Student: How does a small protein grip a site that mixes aromatic side chains with exposed backbone groups needing hydrogen-bond partners? The target is a cell wall hydrolase SleB domain-containing protein from Sphingomonadaceae.

Target sequence: MAQARASNAAVPLDERRRSIAPGYRFSGGVASREQATECLATAALYEAGSDTRGQKAVIQVILNRVRARGFPKTICGVVYQGYTRGTGCQFSFTCDGSIQRRTVHVGWAKARRAARRALSGYVFPDVGRATHYHTDWMVPYWRDSLVKVAQVRTHLFYVRR

Starting minibinder: MYRIVETFEDDEVRILTIEARDEDGELWKLMLVFAAGEPGPRRVTAWKPDDDEVIVTFFPPPR

Predicted structure:
Amino acid sequence: MAQARASNAAVPLDERRRSIAPGYRFSGGVASREQATECLATAALYEAGSDTRGQKAVIQVILNRVRARGFPKTICGVVYQGYTRGTGCQFSFTCDGSIQRRTVHVGWAKARRAARRALSGYVFPDVGRATHYHTDWMVPYWRDSLVKVAQVRTHLFYVRR
Amino acid sequence: MYRIVETFEDDEVRILTIEARDEDGELWKLMLVFAAGEPGPRRVTAWKPDDDEVIVTFFPPPR
Repeated sequence: MAQARASNAAVPLDERRRSIAPGYRFSGGVASREQATECLATAALYEAGSDTRGQKAVIQVILNRVRARGFPKTICGVVYQGYTRGTGCQFSFTCDGSIQRRTVHVGWAKARRAARRALSGYVFPDVGRATHYHTDWMVPYWRDSLVKVAQVRTHLFYVRR
Repeated sequence: MYRIVETFEDDEVRILTIEARDEDGELWKLMLVFAAGEPGPRRVTAWKPDDDEVIVTFFPPPR
């Protein structure tokens, strides 16, 4: 972990590449919007827990991915990308069940509110148009091929070159 | 008793959103997430409207 943190700290943070993302406007019916809200909230809660800034960052990355080439075109598609393969899941919570288990989480209403706000056009500017992130105790294989543009707590955010 | 409110499906997942009432008549929301082509869900997320708690049940893949 200390080696990974030192390596990550050495990567330059390029704020010039942290451009503001355009607002996202969900198109579809009420039920479809609520389902997208729930997909976003699930990702936010699992990736960031009760950290409000973290939840906003995760949601913004998902919306940035929906607009970017090479990702699914829907919010729920992005959240569950890689689900059927059991490996390579974009979000670990989608692939972590090898036995039946039940967990209880708090912060669900907050996560849903953050998701609804984002679907109404709110933009979390601190991560710009980032489509990738990782924790500072990891070095993913793609890190050096992308540009670091932000850090939010222990998470580092990247845009494509 | 329950009512299917919305569905989503792509080449990887199928998601059902359901409203159901428990034995006390309280409304619950459920999101059932299936891997494409599987008959049972791998994940069920359940909550009461406006409640801050969410219950997530994970099911192993079928054998």

Tutor: It has to cover the nonpolar surfaces while replacing the water it strips from polar ones. All structures and binding changes here are computational predictions, unconfirmed by measurement.

Student: What does R43K+D52K do to the starting binder?

Tutor: Computed binding goes down. Binder Arg43 originally hydrogen-bonds to the backbone of target Phe93, and binder loop residue Asp52 to that of target Gly107, Trp108 and Ala109. The mutant cannot be placed reliably, so its contacts are unknown. The starting design remains the current lead.

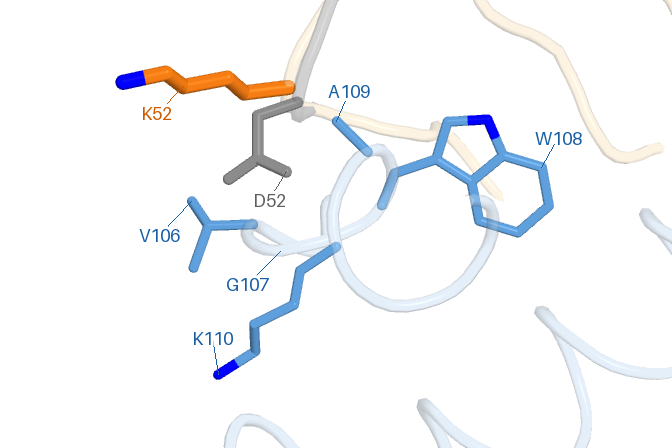
D52K beside target Gly107, Trp108 and Ala109, with the old side chain gray, the new one orange and target residues blue. Dashes in these pictures mark polar contacts in a single prediction; the text counts only contacts that most of the models share.

Student: And E6N+T17S, on the first two strands?

Tutor: A predicted gain, making this the current lead. Binder Glu6 hydrogen-bonds to target Ser32, whereas Asn6 bonds to target Gln35. Binder Ser17 keeps threonine's bond to that glutamine, and the backbone of binder Ile15 adds another. Satisfying this amide more fully may be the benefit, though neither mutation is tested alone.

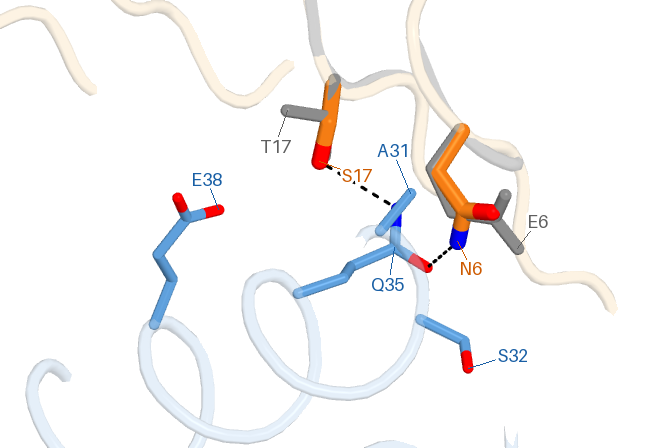
E6N+T17S with target Ser32 and Gln35.

Student: What about N6A+S17T?

Tutor: Predicted binding is much weaker, with no dependable arrangement of the complex. Alanine cannot make binder Asn6's side-chain bond to target Gln35, a plausible cost, but the threonine's share is unknown.

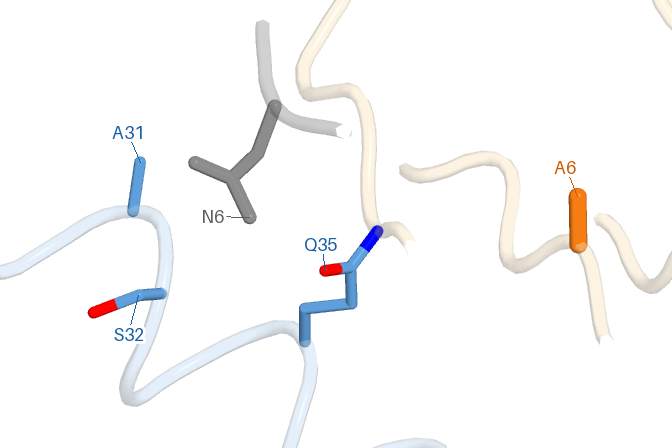
N6A laid onto the earlier pose, near target Ala31, Ser32 and Gln35.

Student: How does I15S+M31I fare?

Tutor: It is a large predicted loss. On strand two, binder Ile15 rests against target Gln35, Cys76 and Tyr80; serine only grazes the glutamine. Binder Ile31 keeps methionine's contact with target Glu38 but loses Cys39. Reduced nonpolar coverage probably hurts.

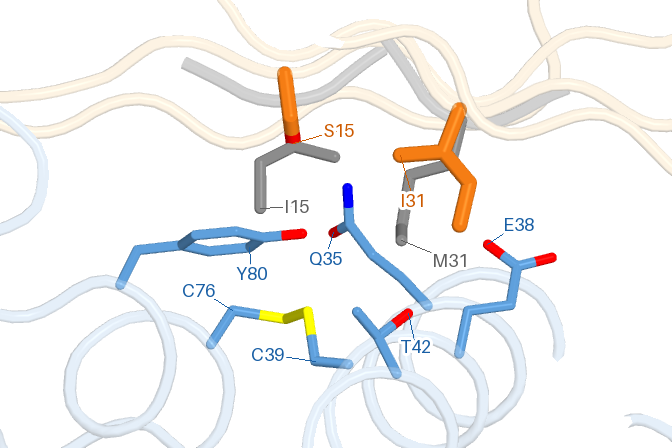
I15S+M31I among target Gln35, Glu38, Cys76 and Tyr80.

Student: And N6E+E53V?

Tutor: That is a poorer predicted binder. Binder Glu6 bonds to target Ser32 again instead of Gln35, and binder Ile15 loses its backbone bond. On strand five, valine only skims target Val104, which binder Glu53 lies against. A new salt bridge from binder Lys29 to target Glu34 apparently cannot compensate.

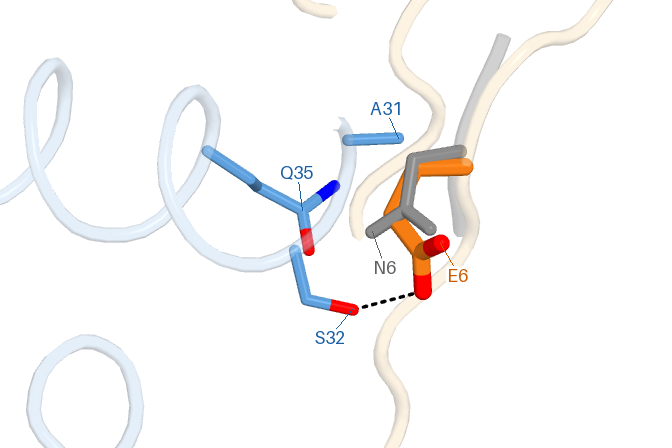
N6E beside target Ala31, Ser32 and Gln35.

Student: What happens with F34D+P60I?

Tutor: The pair is predicted to diminish binding. Binder Phe34 brushes target Tyr83 and binder loop residue Pro60 meets target Gln100, while neither replacement holds a consistent contact. Aspartate might also destabilize the binder's third strand.

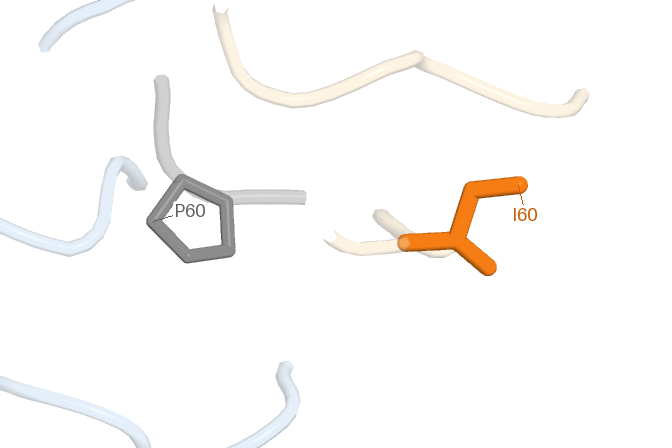
P60I, with the old binder laid onto the new pose.

Student: And T57L+F59E, on strand five?

Tutor: Predicted binding is about unchanged, so neither is kept. Binder Leu57, like threonine, makes only glancing contact, and Glu59 loosens phenylalanine's hold on target Gln100. New bonds from binder Glu12 to target Thr84 may offset this.

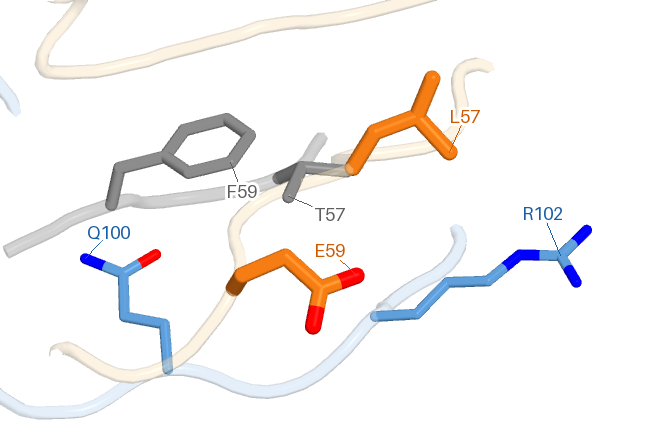
T57L+F59E near target Gln100 and Arg102, with the old binder laid onto the new pose.

Student: What about V33Y+A35V, on strand three?

Tutor: Computed binding drops sharply. Binder Val33 nestles against target Tyr80 and Tyr83, and binder Ala35 against the latter. Larger side chains may crowd these rings, but there is no trustworthy mutant pose to check.

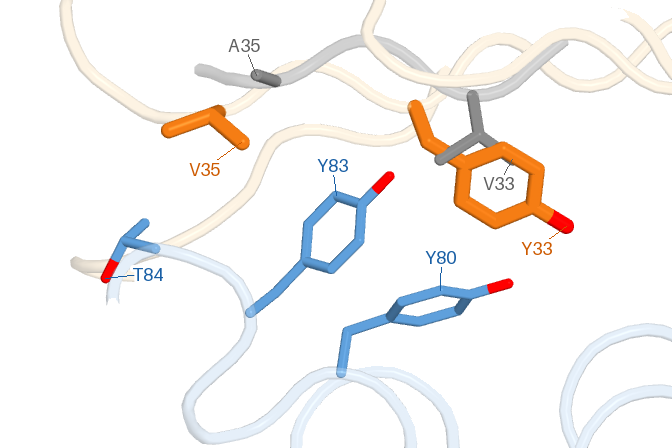
V33Y+A35V with target Tyr80, Tyr83 and Thr84.

Student: And N6W+D52L?

Tutor: A far poorer predicted binder. Binder Trp6 still touches target Gln35 but loses the hydrogen bond. Binder Leu52 keeps the backbone-to-backbone bonds but lacks aspartate's side-chain bonds to target Gly107, Trp108 and Ala109. A target helix begins there, so the carboxylate probably caps its exposed NH groups. Either loss could matter.

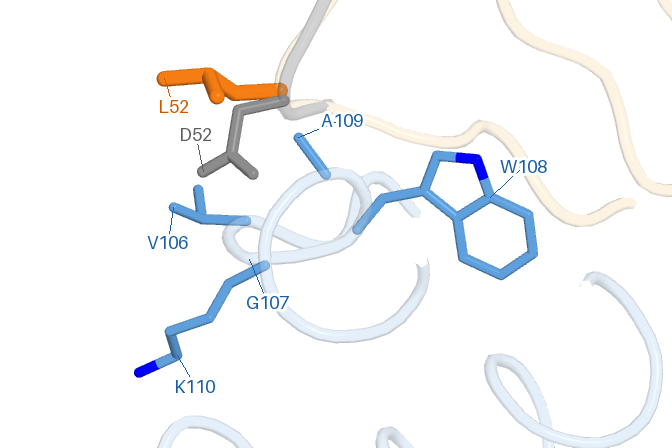
D52L beside target Gly107, Trp108 and Ala109.

Student: What does V54I+T57I do?

Tutor: Computed binding holds about level, and the current lead stays. Binder Ile54 adds target Leu45 to valine's contacts with target His105 and Trp108, while binder Ile57 remains peripheral. Backbone pairing with the histidine survives, perhaps explaining the tolerance.

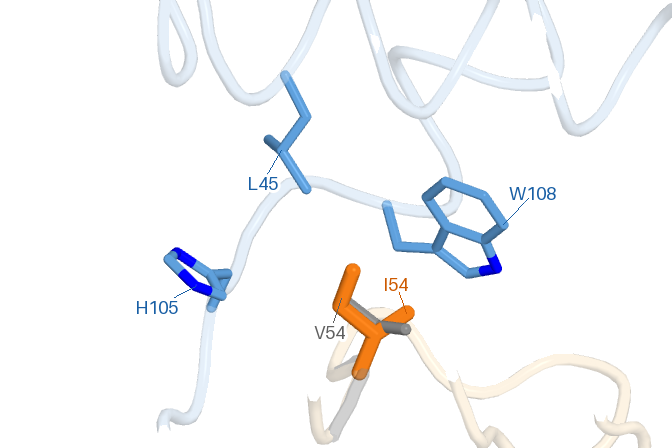
V54I among target Leu45, His105 and Trp108.

Student: And I15L+T57L?

Tutor: This is predicted to boost binding and becomes the current lead. Binder Leu15 keeps target Cys76 and Tyr80 but gives up Gln35. Binder Leu57 settles against target Arg102, which threonine hardly reaches. Better nonpolar fit is plausible, though T57L also appears in a neutral pair and neither mutation is isolated.

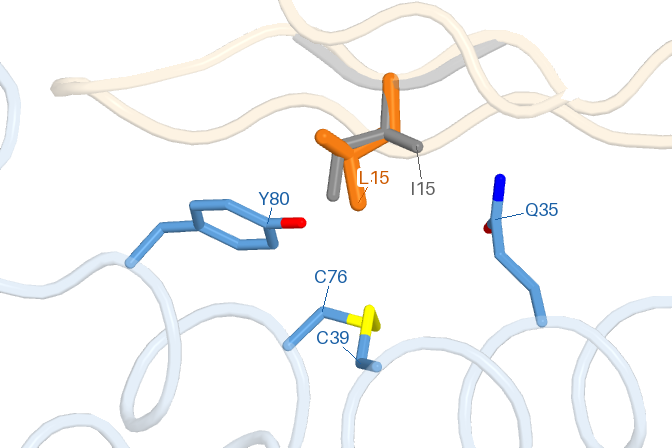
I15L with target Gln35, Cys76 and Tyr80.

Student: How about F8N+D52T?

Tutor: Predicted binding is far weaker. On strand one, binder Phe8 covers target Thr74, Cys76 and Gly77; asparagine instead bonds to target Ser32 and Gln35. Binder Thr52 trades aspartate's helix contacts for a backbone bond to target His105. These new bonds seem poor substitutes for the ring and cap.

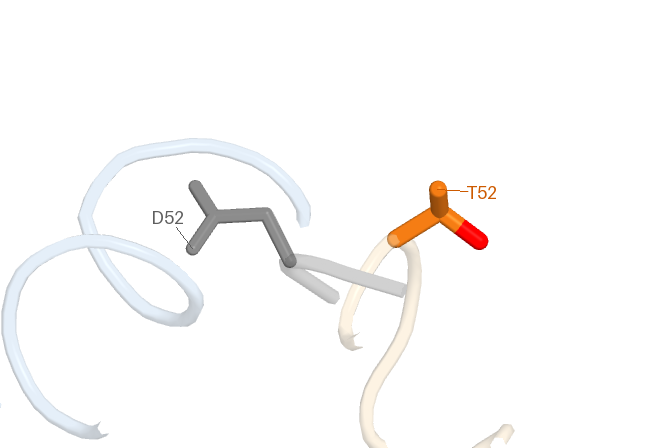
D52T, with the old binder laid onto the new pose.

Student: And A35L+D51F?

Tutor: A predicted loss. Binder Leu35 meets target Tyr83 and Thr84 more fully than alanine, and binder loop residue Phe51 keeps aspartate's backbone bond to target Arg112. The contacts do not explain the decline.

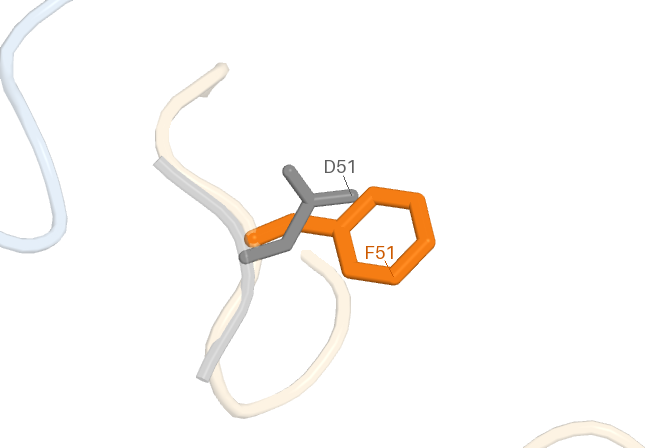
D51F, with no target residue close enough to draw.

Student: What about T45Y+W47I, on strand four?

Tutor: Computed binding falls steeply, and the mutant's placement is uncertain. Binder Thr45 and Trp47 both lean on target Trp108 in the current lead, with Trp47 also covering target Glu38. Removing that broad ring or adding bulk beside it may spoil the fit.

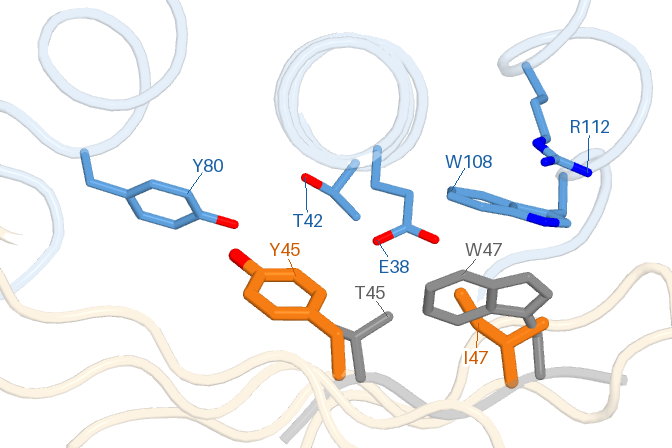
T45Y+W47I with target Glu38, Thr42 and Trp108.

Student: And T45Q+D51S?

Tutor: Predicted binding is stronger, so both join the current lead. Binder Gln45 exchanges threonine's contact with target Trp108 for a hydrogen bond to target Thr42, plausibly through its longer reach. Binder Ser51 retains the backbone bond to target Arg112. Either mutation could contribute.

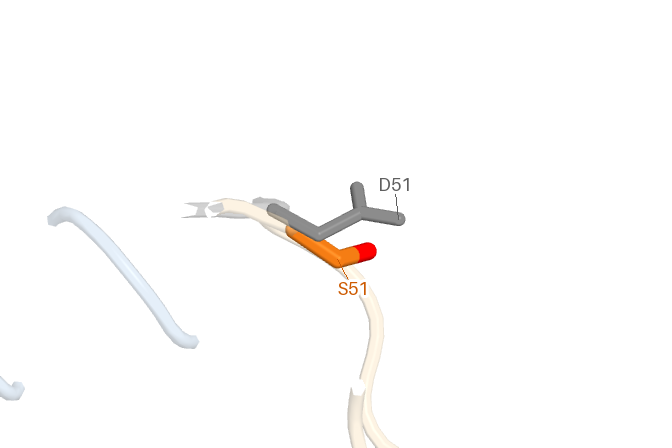
D51S, with no target residue near enough to show.

Student: How does F8A+D52R fare?

Tutor: It is a much poorer predicted binder. Binder Ala8 only grazes target Gln35, leaving phenylalanine's patch on target Thr74, Cys76 and Gly77. Binder Arg52 merely skims target His105 and Trp108, without aspartate's hydrogen bonds, and a positive charge probably suits the start of a helix poorly. Either mutation could account for the decline.

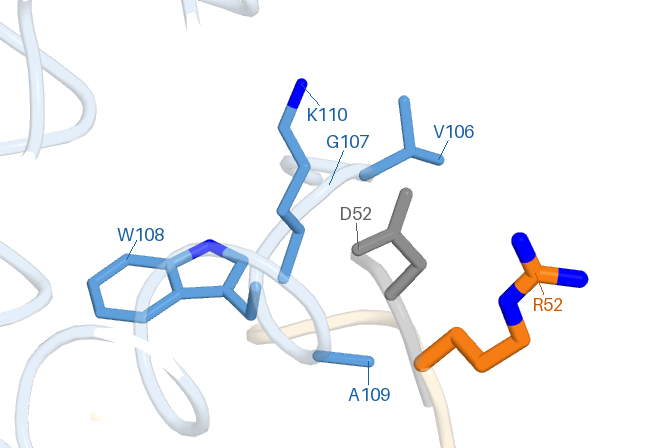
D52R beside target Gly107, Trp108, Ala109 and Lys110.

Student: What does R43Q+F58Y give?

Tutor: No appreciable predicted change, so it is not carried forward. Binder Gln43, like arginine, only brushes the target. Binder Tyr58 preserves phenylalanine's backbone pairing with target Arg101 and adds contact with Thr103, without evident benefit.

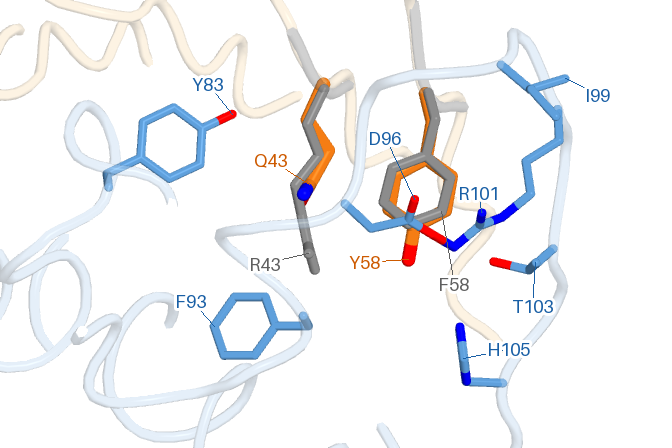
R43Q+F58Y with target Tyr83, Phe93, Arg101 and Thr103.

Student: Which design comes out best overall?

Tutor: The one carrying E6N+I15L+T17S+T45Q+D51S+T57L. It is a far better predicted binder than the start, with a confidently modelled interface.

Its sequence: MYRIVNTFEDDEVRLLSIEARDEDGELWKLMLVFAAGEPGPRRVQAWKPDSDEVIVLFFPPPR

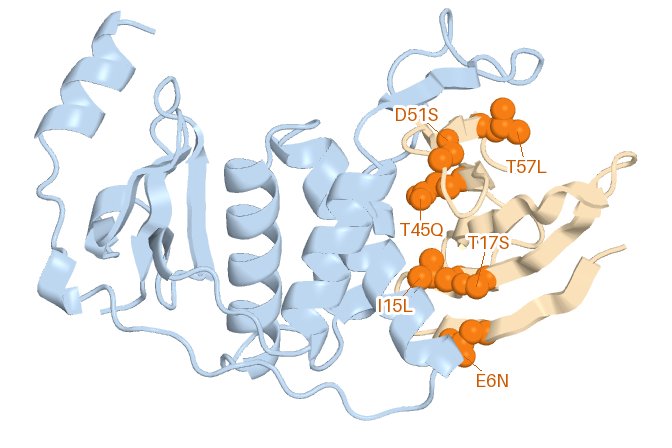
The final complex, with the target pale blue, the binder pale orange and side chains differing from the start as orange spheres.

Student: So what does this target want from a binder?

Tutor: The predictions favor nonpolar coverage of target Cys76, Tyr80 and Tyr83, using an aromatic at binder position 8, leucine at 15 and compact valines at 13 and 33. They also favor binder Trp47 against target Trp108. Binder residues 54, 56 and 58 pair their backbones with target His105, Thr103 and Arg101, and conservative changes at 54 and 58 appear tolerated.

The favored polar groups have specific partners: binder Asn6 and Ser17 with target Gln35, binder Gln45 with target Thr42, and binder Asp52 with the helix start at target Trp108. Every mutant replacing that aspartate is a predicted loss.

Because the mutations come in pairs, single-position preferences remain inferences. Still, the predictions argue against removing that cap, putting small side chains at binder positions 8 or 15, enlarging 33 and 35 together, or shrinking 47 while making 45 aromatic.